Mutations in a minibinder against a JAB domain-containing protein

The target was a JAB domain-containing protein from unclassified Candidatus Micrarchaeota, possibly a single domain of it.

Target sequence: MVIRIRKRALLSALQGARETHPREFIALFDGEENNGETMLTDLVIPPLAQSTGRSASYVPWFLPATSTGLASFHSHPSASNKPSRGDLLHFGKTQRWHFIARYPYRVEDVAAYDSQGEKAGFEIV

Starting binder sequence: QEEEVTIEDIREVFRQFRRNVMRALREMEENPEKGEELIPQLRLIFRIYVGLLVRAAEEMEEEEEQ

Predicted complex (target, then binder):
């Protein structure tokens, strides 16, 4: 099972993390799913996601009118991109795929996880 | 394979920039009571995409000087 993500979508998310540091940046990735393959193409910044504070209200305005919202993204201002206990609770109730970037938000600082918190591989395209 | 920055990459950045701005503006129109809360989000969208464009230009300059 392979996740593919467009380079510019991932770079947009990392830039969002840098611009909001040390606050968490919260966003989604849109894309397509075909034959069990996921292609993430665009960063989606949900309204008001950043104003709800740290992970206390992940997606209060998550209203995907025909949006795919296939994966979540958020940043950790720490040196860890492992999901917190709170992240794991939300992972099980939201998107199929979840990306976390740690400070200083380089491509190698990104990890992906499934809805159960198990690490998933991804390919930058 | 890591890619060099192209004109098509720049067009894609602008396309995503436009999409996110229009989404925020639509939300402000549909929820006028939240307008002041959405202004910081518009600022963030601008910072993200202007930042990406500046970095792309810097990468193109560095690569040409090699």
């Amino acid at each position: 099972m392979v996740i593919r993500i467009r380079k510019r979508a991932l770079l947009s998310a990392l830039q969002g993390a840098r611009e909001t540091h040390p606050r968490e940046f919260i966003a989604l990735f849109d894309g397509e799913e075909n034959n069990g393959e996921t292609m993430l193409t665009d960063l989606v910044i949900p309204p008001l996601a950043q104003s709800t504070g740290r992970s206390a209200s992940y997606v209060p305005w998550f209203l995907p009118a025909t949006s795919t919202g296939l994966a979540s993204f958020h940043s950790h201002p720490s040196a860890s991109n492992k999901p917190s206990r709170g992240d794991l609770l939300h992972f099980g109730k939201t998107q199929r795929w979840h990306f976390i970037a740690r400070y200083p938000y380089r491509v190698e600082d990104v990890a992906a996880y499934d809805s159960q918190g198990e690490k998933a591989g991804f390919e930058i395209v | 394979q890591e890619e060099e920055v192209t004109i098509e990459d720049i067009r894609e950045v602008f396309r995503q920039f436009r999409r996110n701005v229009m989404r925020a503006l639509r939300e402000m129109e549909e929820n006028p009571e939240k307008g002041e809360e959405l202004i910081p989000q518009l600022r963030l969208i601008f910072r993200i995409y202007v930042g990406l464009l500046v970095r792309a230009a810097e990468e193109m300059e560095e690569e040409e000087e090699q």

All structures and binding effects described here were predicted computationally, and none was measured.

The first variant, L52V, scored above the starting binder and became the working design. In the binder's second helix, leucine had lain against target L11, S12 and Q15, and valine kept only S12 and Q15. Elsewhere, binder Q16 gained a hydrogen bond to the target's L43 backbone, and binder R23 reached target P64. The shorter side chain may have let the binder settle differently.

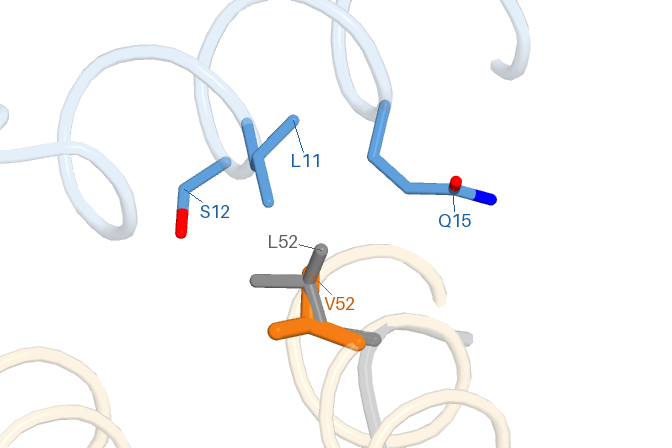
L52V beside target L11, S12 and Q15, with the old side chain gray, the new one orange and target residues blue. These views use one predicted model apiece and draw its polar contacts as dashes; a bond that most other predictions lack is treated as absent in the text.

V13Q+N20I+R23Y+R55D was predicted to destabilize the complex severely and was dropped. No reliable binding arrangement emerged. Binder V13 had touched target R8, R23 had rested on target V44, P47 and P64, and R55 had sat near the target's like-charged R18. Binder N20 had hydrogen-bonded to the backbone of target L43 and I45, which an isoleucine side chain cannot do, but no one mutation could be blamed.

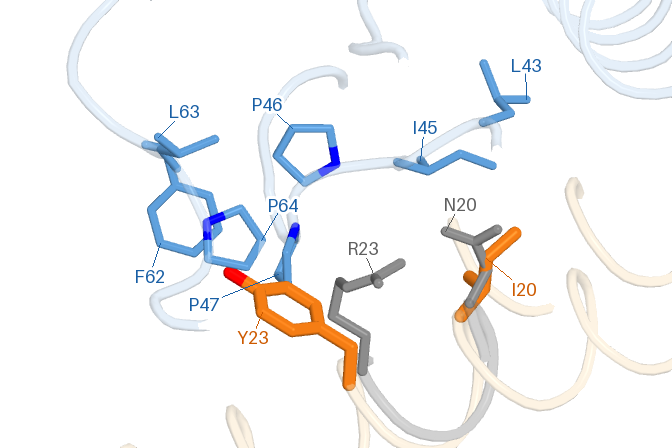
R23Y and N20I laid onto the earlier design's pose, near target L43, I45, P47 and P64.

E3A+E12F+Q41L+R47M was inferior by the score and was not kept. Binder E3 had only grazed the target. F12 replaced an acid near target D42 and lay against target R6 and R8. However, binder L41 lost glutamine's hydrogen bonds to the backbone of target I45, P46 and L48, and M47 lost arginine's salt bridge to target E19. These polar losses may have outweighed the new packing.

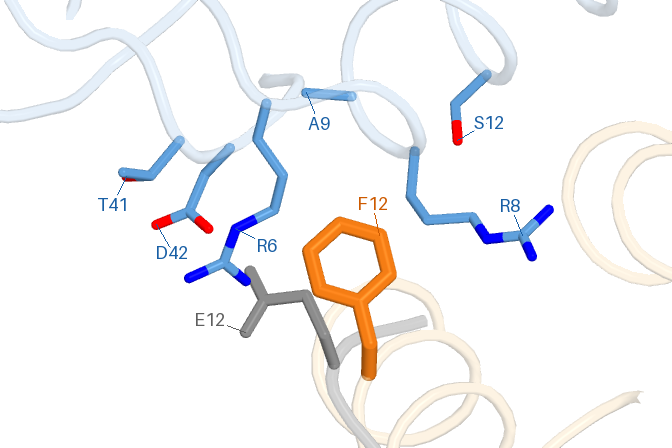
E12F with target R6, R8 and D42.

L44E scored far below the working design. Leucine in the binder's second helix had rested on target T20 and F25. Glutamate still touched F25 and hydrogen-bonded to T20, but binder R47 lost its salt bridge to target E19, and binder Q41 its bond to the target's I45 backbone. A charge probably paid heavily for shedding water beside an aromatic ring, so leucine stayed.

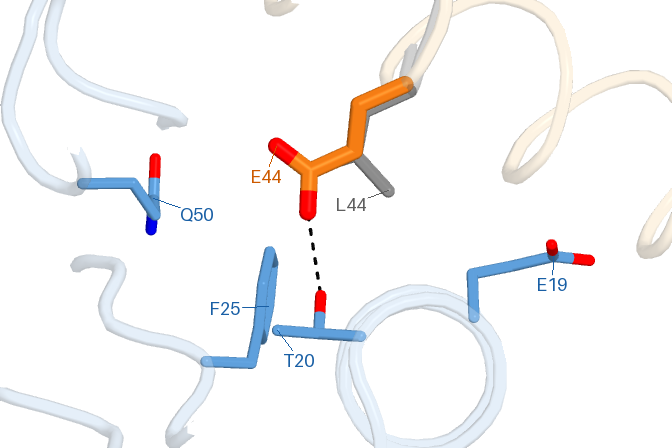
L44E among target E19, T20, F25 and Q50.

D9M was predicted to be harmful and was discarded. Aspartate in the binder's first helix had formed a salt bridge with target R8, whereas methionine merely leaned on it. Binder Q16 also lost its hydrogen bonds to the backbone of target T41 and L43. In this design, methionine apparently offered too little in exchange.

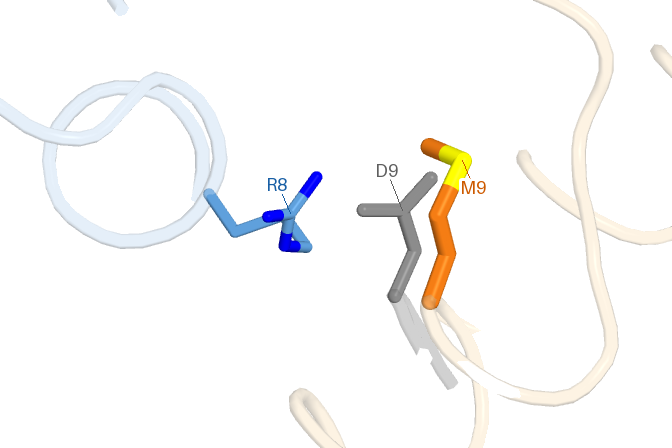
D9M next to target R8.

Q16M was predicted to stabilize the complex and was carried forward. In the binder's first helix, glutamine had bonded to the backbone of target T41 and L43 and touched D42. Methionine gave up those bonds but spread across target R8, A9 and D42. A flexible nonpolar chain probably suited the alanine and the hydrocarbon portions of its charged neighbors.

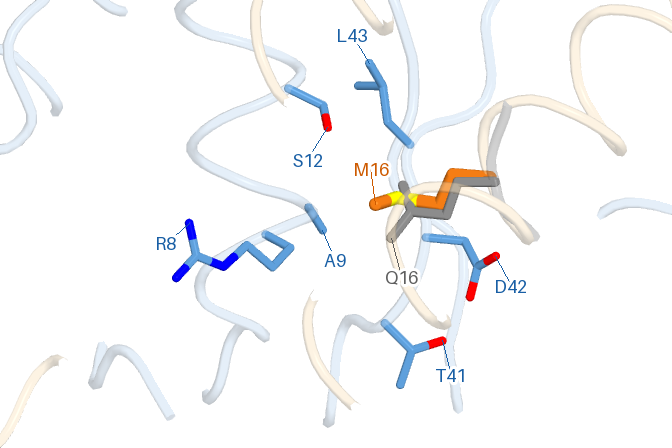
Q16M with target R8, A9, T41, D42 and L43.

V5I scored about level with the working design and was not adopted. Both side chains, in a loop near the binder's N-terminus, only brushed target R8, so the extra carbon had little to act on.

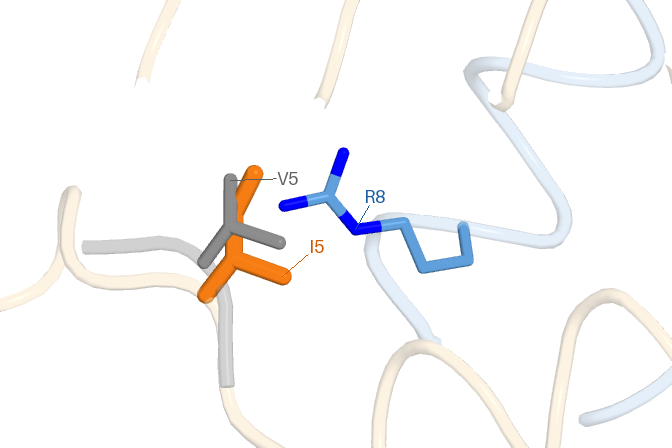
V5I near target R8.

R23K was predicted to be harmless but no improvement, and arginine was retained. From the binder's first helix, lysine still lay along target V44 and P47, though it missed P64, and binder R19 gained a salt bridge to target D30. The long hydrocarbon stem common to both residues seemed to matter more than the shape of the charged tip.

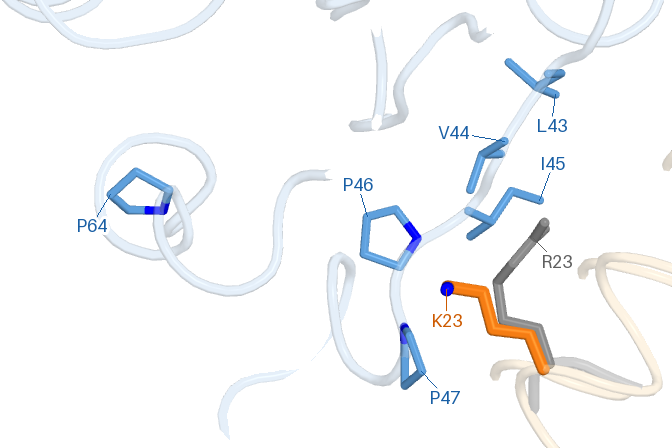
R23K beside target V44, P47 and P64.

N20Y was far inferior by the score and was rejected. The binder could no longer be placed with confidence. Its N20 had touched target I45 and hydrogen-bonded to the backbone of L43 and I45. An amide can both donate and accept such bonds at close range, and a bulky ring probably could neither reproduce them nor fit the space.

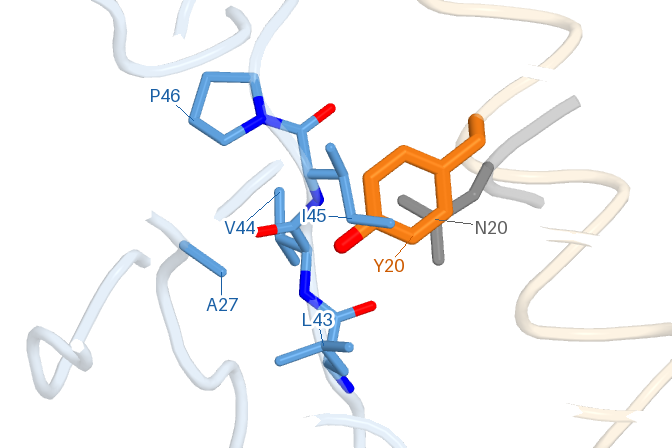
N20Y laid onto the earlier design's pose, near target L43, V44 and I45.

E3W+R15N+M16R+L38F was predicted to be very harmful and was set aside. Binder W3 traded a salt bridge with target K7 for packing against K7, V107 and I124. Binder N15 lost arginine's bond to the target's T41 backbone and its salt bridge to D42. Binder R16 bonded to that backbone but left target R8 and A9, while F38 kept target P47 and lost L48. The damage could not be assigned among these changes.

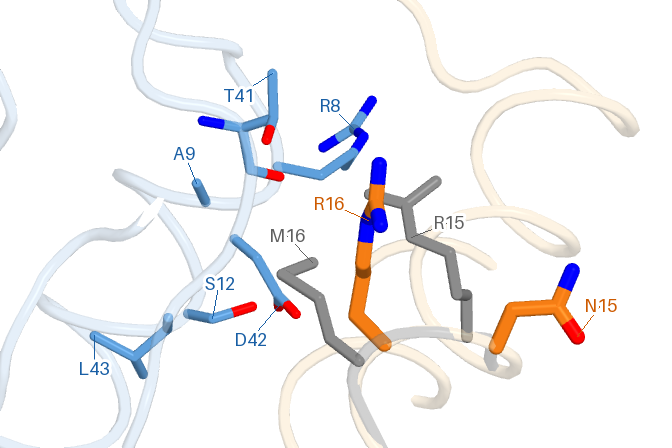
M16R and R15N with target R8, A9, T41 and D42.

Q41S left the score essentially unchanged and was not kept. In the binder's second helix, glutamine had hydrogen-bonded to the backbone of target I45, P46 and L48. Serine bonded to that of P47 instead, and the binder's I45 gained contact with the target's I45. This target loop appeared to accept more than one polar partner.

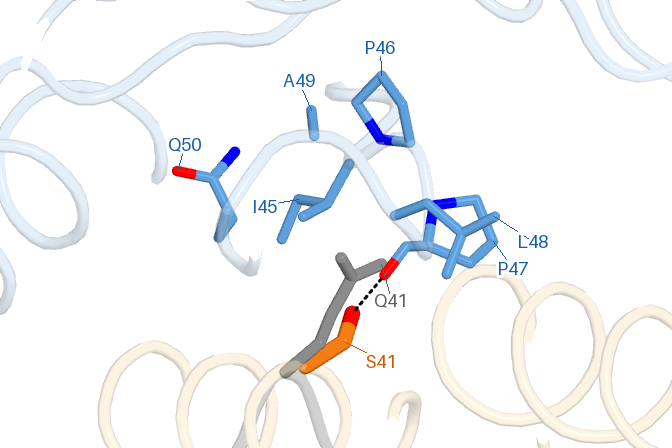
Q41S along the target segment from I45 to Q50.

N20M+Q41F+I48V+R55K scored well below the working design, by a large margin, and was dropped. Binder M20 and F41 still touched the target stretch from V44 to P47, but neither hydrogen-bonded to its backbone. Binder V48 kept target S12 and Q15 while losing G16 and F25. Binder K55 bonded to target Q15 but remained near the positive R18. Unsatisfied backbone groups and looser packing were both plausible causes.

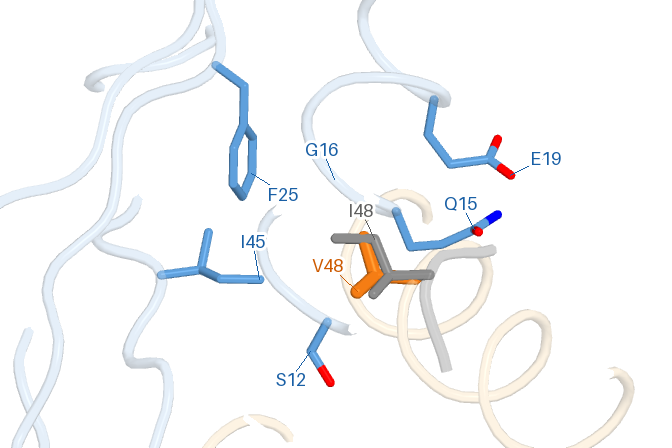
I48V with target S12, Q15, G16 and F25.

I7V+N31Q+P40A+A56T was superior by the score and became the working design. In the binder's second helix, A56 had made no lasting contact, whereas threonine touched and hydrogen-bonded to target R8. Binder Q31 just reached target L48, and positions 7 and 40 stayed off the interface, although replacing proline may have steadied the second helix. Binder L44 lost contact with target Q50. The share due to each mutation was not resolved.

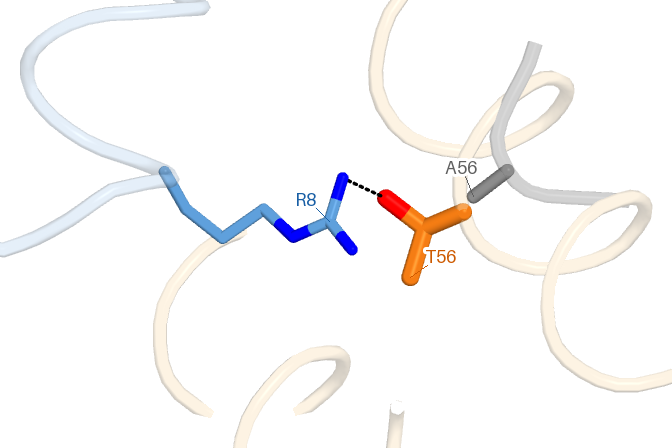
A56T beside target R8.

D9H+Q41D+R55Q+E64A was predicted to be helpful and was also carried forward. Binder D9 by then only skimmed target R6 and R8, as did histidine, and position 64 had no stable contact. Binder D41 retained only the hydrogen bond to the target's L48 backbone. Binder Q55 gave up a bond to target Q15 but removed a positive charge near target R18, and binder L44 regained target Q50. Reduced repulsion may have contributed, though it was not tested separately.

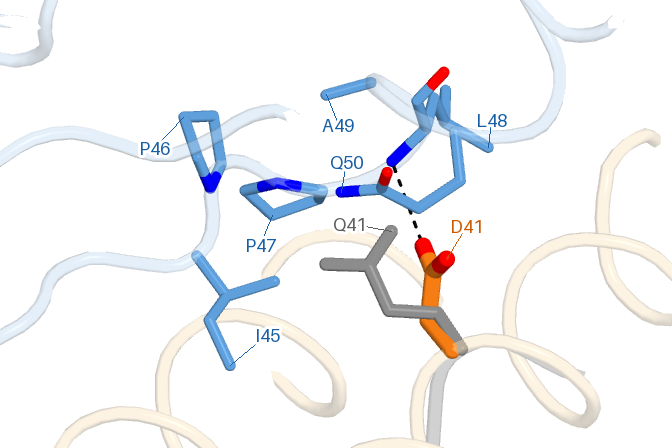
Q41D along the target segment from I45 to Q50.

H9D+D41M+L44N+I48N was predicted to destabilize the complex greatly and was rejected. No dependable pose was found. Binder H9 had been peripheral, but D41 had bonded to the target's L48 backbone, L44 had covered target T20, F25 and Q50, and I48 had covered S12, Q15, G16 and F25. Making both nonpolar residues polar was a likely cause, although the other mutations could have contributed.

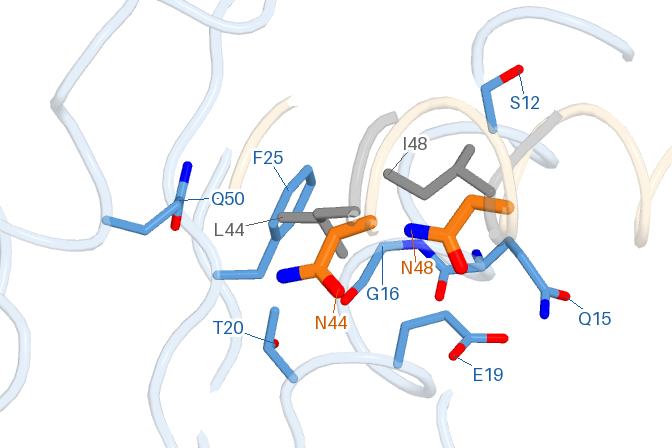
I48N and L44N laid onto the earlier design's pose, near target S12, Q15, T20 and F25.

E2G+L38R+L44M+E59N scored far below the working design and was discarded. Binder E2 had scarcely met the target. Binder R38 kept target L48 but lost P47, and N59 lost glutamate's salt bridge to target R8. Binder M44 touched target E19 and Q50 but no longer T20 or F25, suggesting that nonpolar character alone might not preserve leucine's fit. None of these losses was isolated.

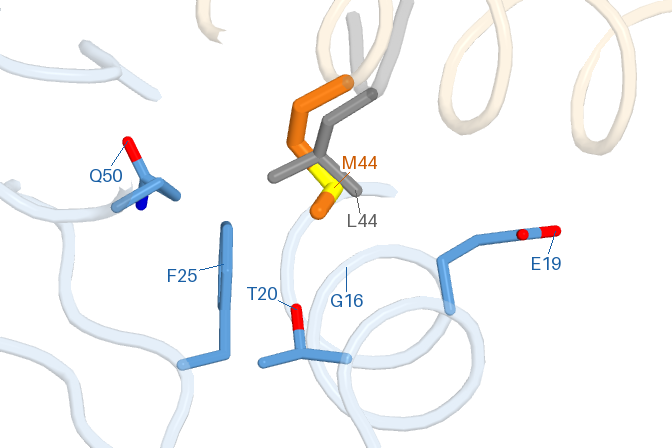
L44M among target E19, T20, F25 and Q50.

A24V was predicted to be neutral and was not adopted. In the binder's first helix, both residues only grazed target P47, and binder L38 lost its contact with that proline. The added bulk brought no evident gain.

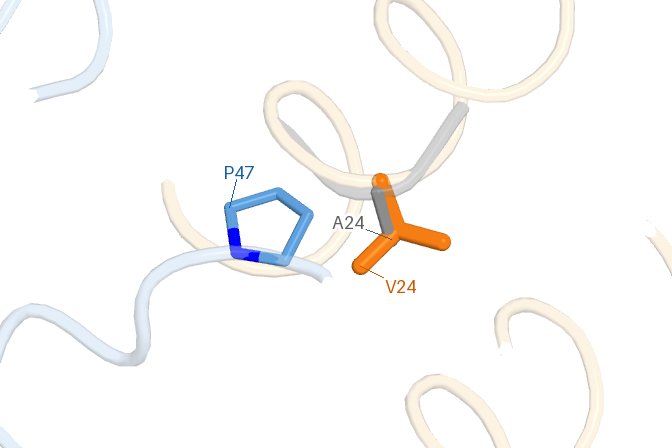
A24V near target P47.

The best design, which scored far above the start, carried I7V+D9H+Q16M+N31Q+P40A+Q41D+V52 in place of L52, together with R55Q+A56T+E64A. Its interface was predicted with confidence.

Final binder sequence: QEEEVTVEHIREVFRMFRRNVMRALREMEEQPEKGEELIADLRLIFRIYVGVLVQTAEEMEEEAEQ

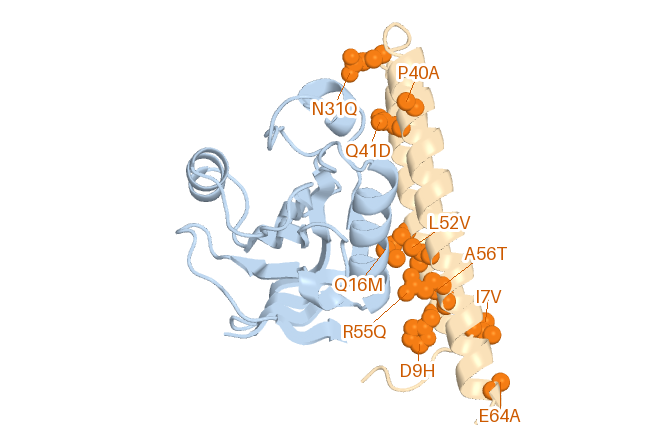
The final complex, with the target pale blue, the binder pale orange and side chains that differ from the start as orange spheres.

Overall, the predictions favored nonpolar packing combined with hydrogen bonds to exposed target backbone. Single mutations supported leucine over an acid at binder position 44, against target T20 and F25, and asparagine over a bulky ring at position 20, against the target's L43 and I45 backbone. They also supported methionine at 16, over target R8, A9 and D42, and a compact valine at 52, against target S12 and Q15. Binder position 41 accepted glutamine, serine or aspartate, each bonding to the target loop around P47, and position 23 accepted arginine or lysine along target V44 and P47.

Less direct evidence, from combined mutations and the final model, favored binder I48 against target G16 and F25, and L38 against target P47 and L48. It also favored complementary polar groups, with binder R15 and R19 at target D42, R47 at E19, E12 at R6, and T56 and E59 at R8, along with an uncharged residue at 55 near target R18. The changes to avoid, by these predictions, were charge at binder position 44, methionine at 9, polar or smaller residues at 48, and large nonpolar side chains at 20 and 41.